Client: The target is cytochrome b-c1 complex subunit 6 from Musaceae, the banana family.

Target sequence: MADEEPVDPKQYLEETCKPKCVRPLRAYQACVERIKGDETGHKHCTGQYFDYWKCVDDCVALKLFVKLK

Starting antibody Fv, numbered sequentially along each chain: VH: QVQLKESGPGLVAPSQSLSITCTVSGFSLTGYALNWVRQPPEKGLEWLGMIFDFGEISYNSALKSRLSITKDNSKSQVFLKMNSLQTDDTARYYCAMISSSLTAAYWGQGTLVTVSA VL: NIMMTQSPSSLAVSAGEKVTMSCKSSQSLLGSFSKGNFLAWYQQKPGQSPKLLIYWGSTRASGVPDRFTGSGSGTDFTLTINSVQTEDLAVYYCHQLYDGATFGGGTKLEIK

The two are predicted to dock like this:
């Protein structure tokens, strides 16, 4: 049967990697909570968002490289 | 592969609102942040705001009171609305899709919006 | 707001020369978890949309020639073009994505 990926391999690996990135995810979520109600627009969570995704993408890149060996 | 196309009104009278649509084709919005950026004639790039795939929106603080960014995932479209236009809002308006890992960026060709009486 | 300051505002060089331009931010762009610099460089040729050259401070984007090098960390970043070609005539912008997503004012490169 399907030992083939049922979805995009990148997307599958991303879901596998997300649990390894809990700390930056929690930092992002905490940032979002901290800036709730900020009407000034001076507060942003862009760095925390991209910090999380870099964690995920580094994990995906490692796992994808291993699959290509 | 990824294509972005801005569609806007071209000419707008002062004090009126601007609405621009960015249509994205060839990709899912998952894992991407969509940015709105403008460039007045012969001037630099000015970031307006971004919408994340989580749905959070971040605006340039100087413009936040006049801006609204929304999206429609079923149509792969992102919308920019700007109120109370003045002549110094004349610019080329771009949408730009940046991978959430910051490793790739795709820009539309931009749409010129001229604010003139 | 993170202020991004680029220098010089413009310069002109002969083809084959080495060019260095500076981008400084008012606060560190180094991520707490990623340890990466949230700094990109863009090239905008006349009449064109911006094109990503460098991401994470120093990594070349796909298809970008080896003559483009990004360096620096924290608050001080440099874009170097090791042997300028005539097609490199453009304005170069730095772009931070740590707090908001502001651009520097740009450095205009002309070829004599």

Where is the site?

Consultant: It is mostly helical, covering parts of target R23 to V32 and T46 to D57, plus the loop between them. All structures and binding outcomes here are computed predictions, not measurements.

Client: What does heavy-chain S to I at position 100 do? That CDR-H3 serine rests against target W53.

Consultant: It is predicted to be neutral. Isoleucine reaches target Y49 as well as W53, but packing lost elsewhere may cancel the gain.

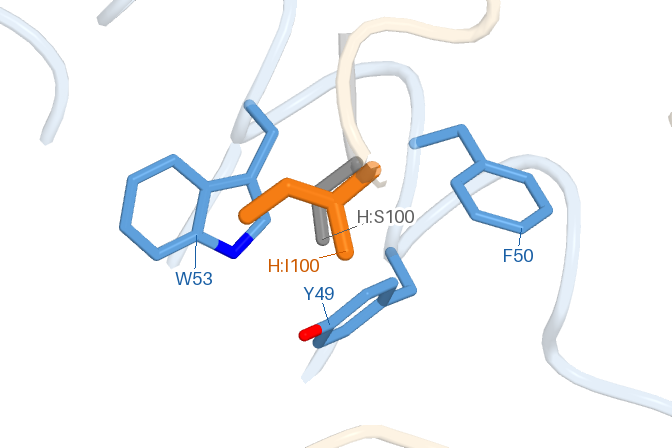
Heavy-chain S to I at position 100 near target Y49, F50 and W53, with the old side chain gray, the new orange and the target blue. These views use one predicted model apiece and draw its polar contacts as dashes; the text goes by what most predictions agree on, which may be fewer bonds.

Client: Take heavy-chain Y to H at position 32 with light-chain L to I at position 97. The tyrosine grazes target Y49; the leucine lies against F50.

Consultant: The modelled interaction holds steady. Histidine stays peripheral, while isoleucine keeps F50 and adds a backbone hydrogen bond to target T46. Both seem to fill much the same roles as before.

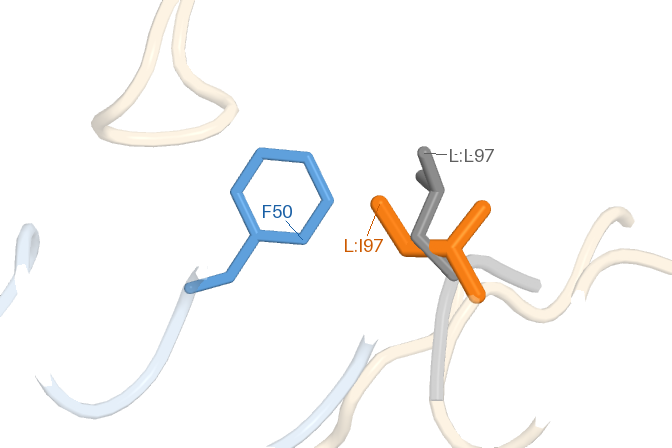
Light-chain L to I at position 97 beside target F50.

Client: And heavy-chain F to S at position 52, where the CDR-H2 ring meets target T46 and Y49?

Consultant: Predicted binding is about the same. Serine gives up T46 but still touches Y49, suggesting the ring is dispensable.

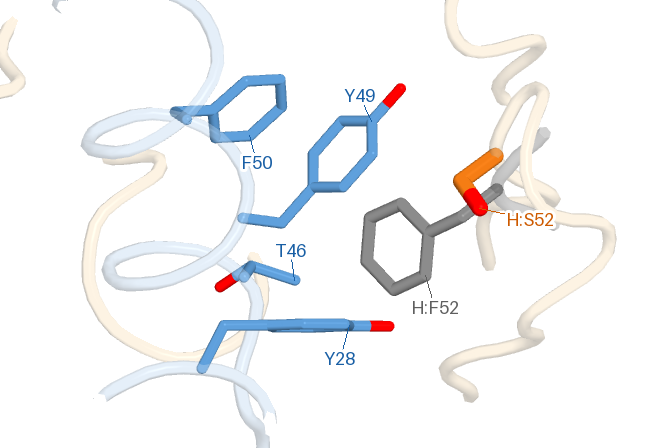
Heavy-chain F to S at position 52 near target Y28, T46, Y49 and F50.

Client: One trial pairs heavy-chain E to W at position 56 with light-chain F to N at position 33. The glutamate skims target Y28, V32 and I35. The phenylalanine covers R23, P24, A27 and D51, its backbone hydrogen-bonding to D51.

Consultant: This is expected to be a weaker binder. It has no reliable predicted placement, so new contacts are unknown. Added bulk or lost hydrophobic cover could be responsible.

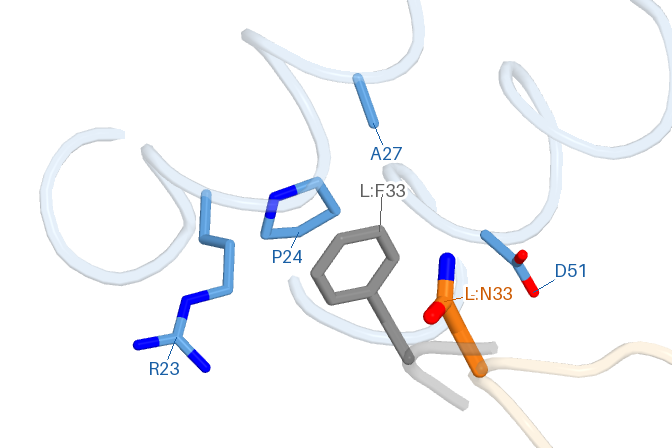
Light-chain F to N at position 33 with target R23, P24, A27 and D51.

Client: What about heavy-chain F to D at position 52 with heavy-chain S to P at position 100? The originals contact target T46 and Y49, and W53, respectively.

Consultant: The pair is predicted to strengthen binding and becomes the current lead. Aspartate hydrogen-bonds to target Y28 while touching Y49, and proline sits against W53. The new bond or a stiffer CDR-H3 may help, but neither substitution can be credited separately.

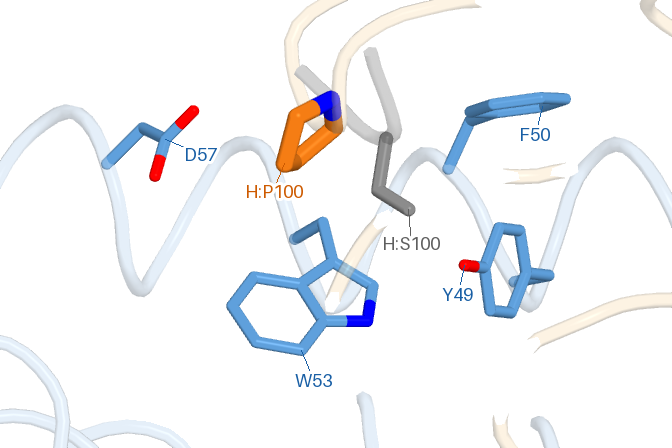
Heavy-chain S to P at position 100 near target Y49, F50, W53 and D57.

Client: On that lead, how does heavy-chain M to H at position 50 fare? Methionine nestles against target T46 and F50.

Consultant: The modelled interaction gets weaker. Histidine keeps T46 but loses F50, whose ring probably prefers a flexible, nonpolar neighbor.

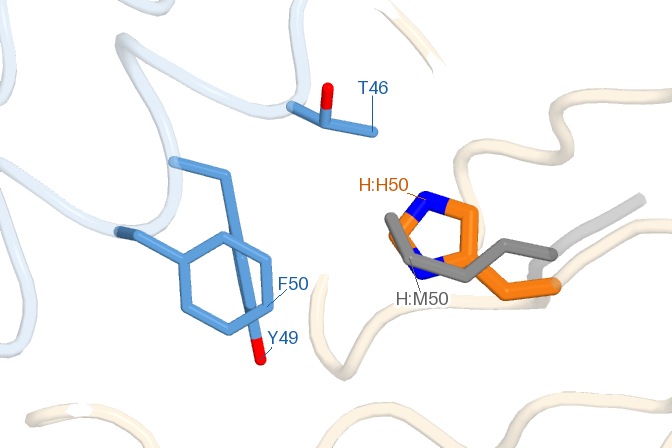
Heavy-chain M to H at position 50 beside target T46, Y49 and F50.

Client: And light-chain L to I at position 97 alone? In the current lead, this CDR-L3 leucine touches target F50 and bonds to T46 through its backbone.

Consultant: No real change in binding is predicted. Isoleucine preserves both contacts, as might be expected of a similar hydrophobe.

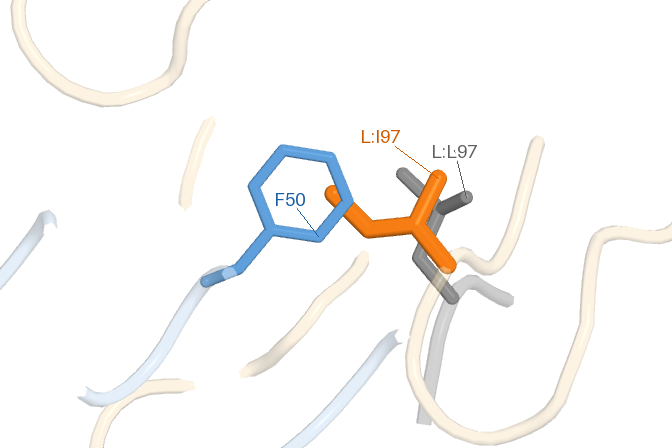
Light-chain L to I at position 97 against target F50.

Client: Heavy-chain D53 presses on target Y49 and hydrogen-bonds to it. What does D to N at position 53 do?

Consultant: The substitution is predicted to be neutral. Asparagine packs less but retains the bond, so the charge appears unnecessary.

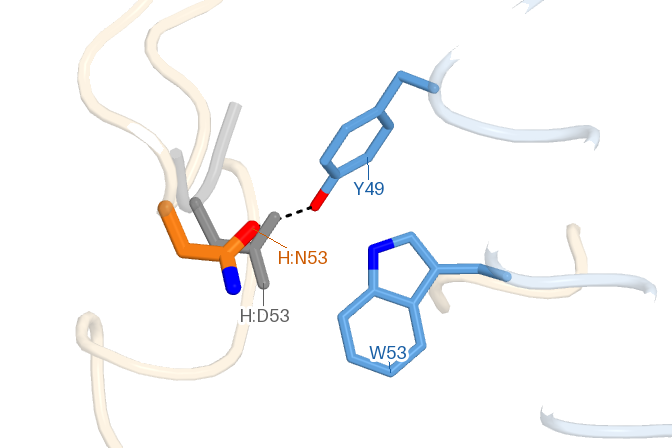
Heavy-chain D to N at position 53 near target Y49 and W53.

Client: Consider heavy-chain T to G at position 30 with light-chain D to P at position 99. The threonine brushes target W53; the aspartate hydrogen-bonds to H44.

Consultant: Together they are predicted to weaken binding. Glycine makes no lasting contact, proline only skims target H44 and T46, and light-chain Y98 loses its backbone bond with target G47. Proline may distort CDR-L3, though glycine could also contribute.

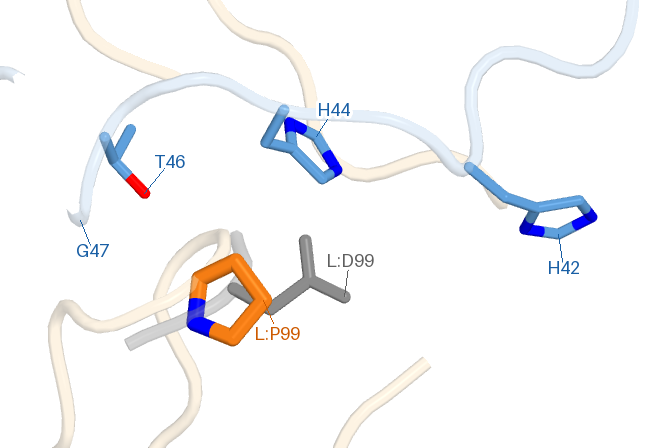
Light-chain D to P at position 99 near target H42, H44, T46 and G47.

Client: What of heavy-chain S to N at position 99, where serine hardly reaches target F50?

Consultant: Binding is expected to stay level. Asparagine is equally marginal, probably too far out to matter much.

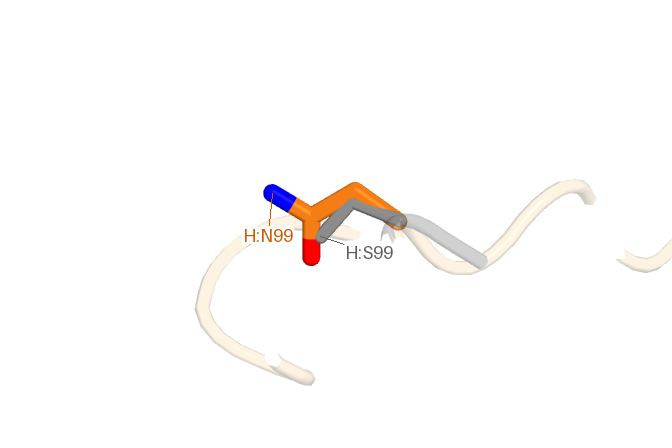
Heavy-chain S to N at position 99, with no target residue close enough to draw.

Client: In light-chain CDR-L1, take F to M at position 33 with F to Y at position 38. The first ring contacts target R23, P24, A27 and D51; the second, G47, F50 and D51.

Consultant: The combination is predicted to be neutral. Methionine keeps all but R23. Tyrosine retains F50 and hydrogen-bonds to D51, while light-chain S34 loses its backbone bond to that residue. The gains and losses may balance.

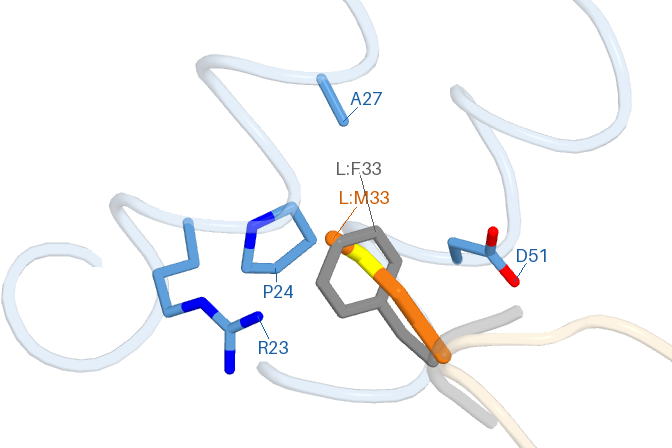
Light-chain F to M at position 33 beside target R23, P24, A27 and D51.

Client: And heavy-chain E to N at position 56? The glutamate now leans on target V32.

Consultant: The modelled interaction is essentially unchanged. Asparagine only grazes target Y28, V32 and C45, suggesting the V32 contact contributes little.

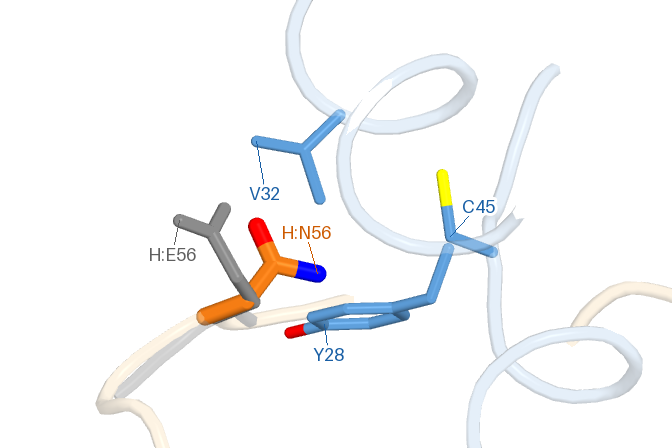
Heavy-chain E to N at position 56 near target Y28, V32 and C45.

Client: What happens with heavy-chain D to M at position 53, where aspartate touches and bonds to target Y49?

Consultant: That is predicted to be deleterious. Methionine lies against Y49 and W53 but forms no hydrogen bond, and the extra packing apparently cannot compensate.

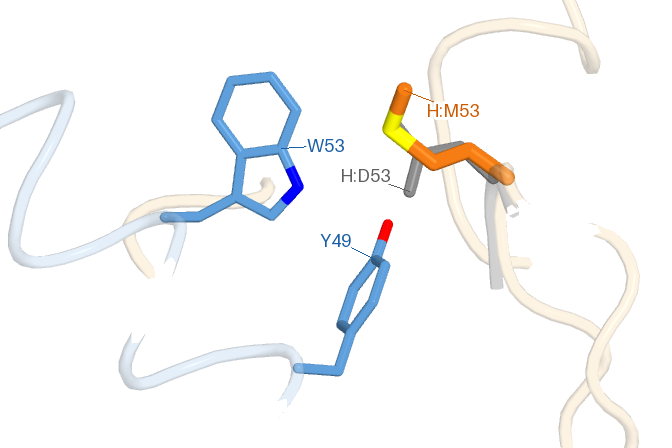
Heavy-chain D to M at position 53 beside target Y49 and W53.

Client: How about heavy-chain D to L at position 52 with heavy-chain D to T at position 53? Both aspartates touch target Y49; the first hydrogen-bonds to Y28, the second to Y49.

Consultant: A weaker binder is expected. Threonine bonds to Y49 through both backbone and side chain, while leucine touches Y49 but cannot bond to Y28. That loss is a plausible cause, though this trial cannot separate the two.

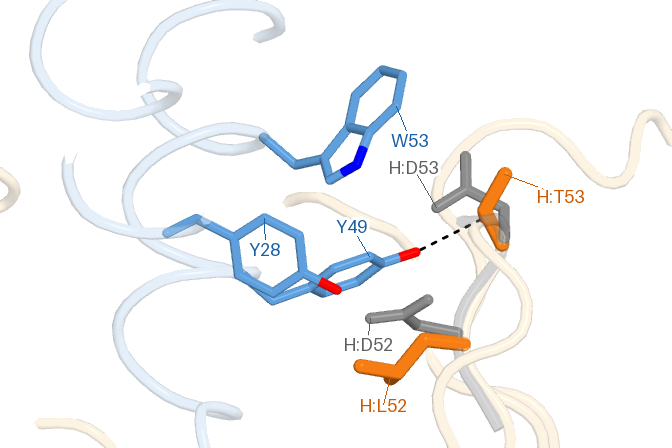
Heavy-chain D to L at position 52 and D to T at position 53 near target Y28, Y49 and W53.

Client: And light-chain D to H at position 99, replacing the aspartate bonded to target H44?

Consultant: The modelled interaction gets stronger, making this the current lead. Histidine merely brushes target H44 and T46, while light-chain Y98 gains packing against target G47. The design with proline here shows both features too, so they do not explain the result. Unlike that design, this one keeps the backbone bond from Y98 to G47.

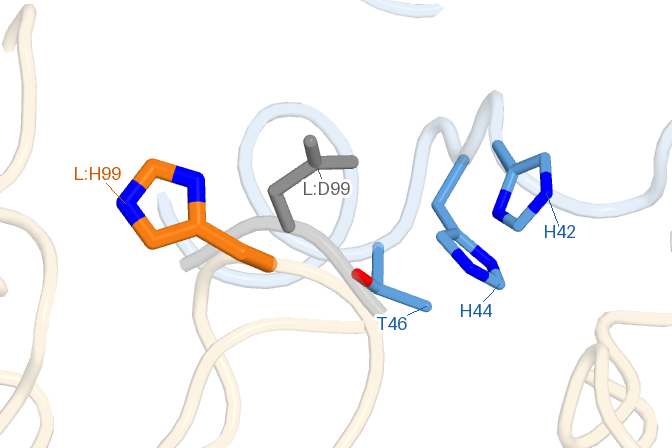
Light-chain D to H at position 99 near target H42, H44 and T46.

Client: On this lead, what does heavy-chain D to T at position 53 do alone? The aspartate still touches and bonds to target Y49.

Consultant: It is predicted to be beneficial and is carried forward. Threonine engages Y49 through backbone and side-chain hydrogen bonds, which likely suits this spot, and light-chain F38 gains contact with target K54. This points to leucine as the liability in the earlier pair, although the lead has since changed.

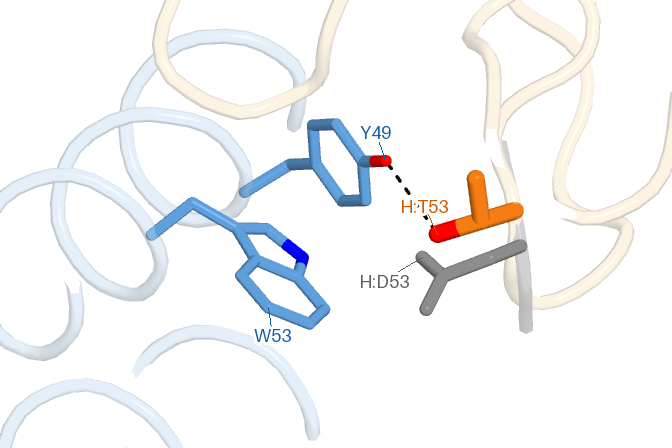
Heavy-chain D to T at position 53 beside target Y49 and W53.

Client: Which design is best overall?

Consultant: That one, carrying heavy-chain D52, T53 and P100 with light-chain H99. It is expected to be a far stronger binder than the start, with moderate confidence in the modelled interface.

Final sequences: VH: QVQLKESGPGLVAPSQSLSITCTVSGFSLTGYALNWVRQPPEKGLEWLGMIDTFGEISYNSALKSRLSITKDNSKSQVFLKMNSLQTDDTARYYCAMISPSLTAAYWGQGTLVTVSA VL: NIMMTQSPSSLAVSAGEKVTMSCKSSQSLLGSFSKGNFLAWYQQKPGQSPKLLIYWGSTRASGVPDRFTGSGSGTDFTLTINSVQTEDLAVYYCHQLYHGATFGGGTKLEIK

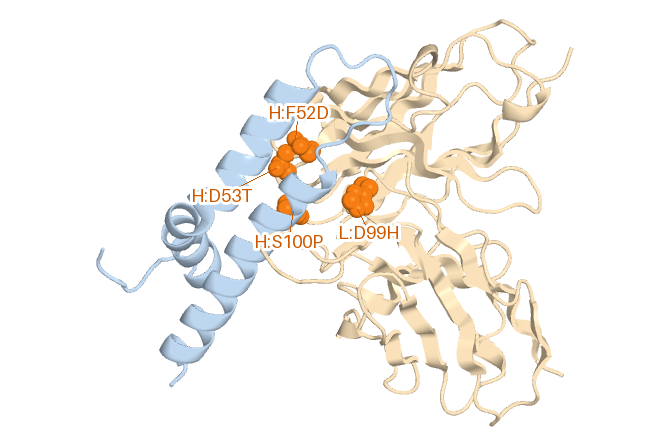
The final complex, with the target pale blue, the binder pale orange and side chains that differ from the start as orange spheres.

Client: So what does this target want from a binder?

Consultant: The predictions favor short, hydrogen-bonding side chains facing target Y28 and Y49: aspartate at heavy-chain 52 and threonine at 53. Target F50 suits nonpolar neighbors, namely heavy-chain M50 and L102, light-chain F38, and leucine or isoleucine at light-chain 97. Heavy-chain P100 meets target W53, though its benefit appears only alongside D52.

Light-chain CDR-L1 supplies hydrogen bonds to target D51 and a hydrophobe at position 33 over P24 and A27. CDR-L3 holds target T46 and G47 through its backbone, with histidine favored over aspartate at light-chain 99.

The predictions argue against histidine at heavy-chain 50 and against trading the hydrogen bonds at heavy-chain 52 or 53 for hydrophobic packing. Two pairs are also disfavored, with the blame unresolved: heavy-chain W56 with light-chain N33, and heavy-chain G30 with light-chain P99.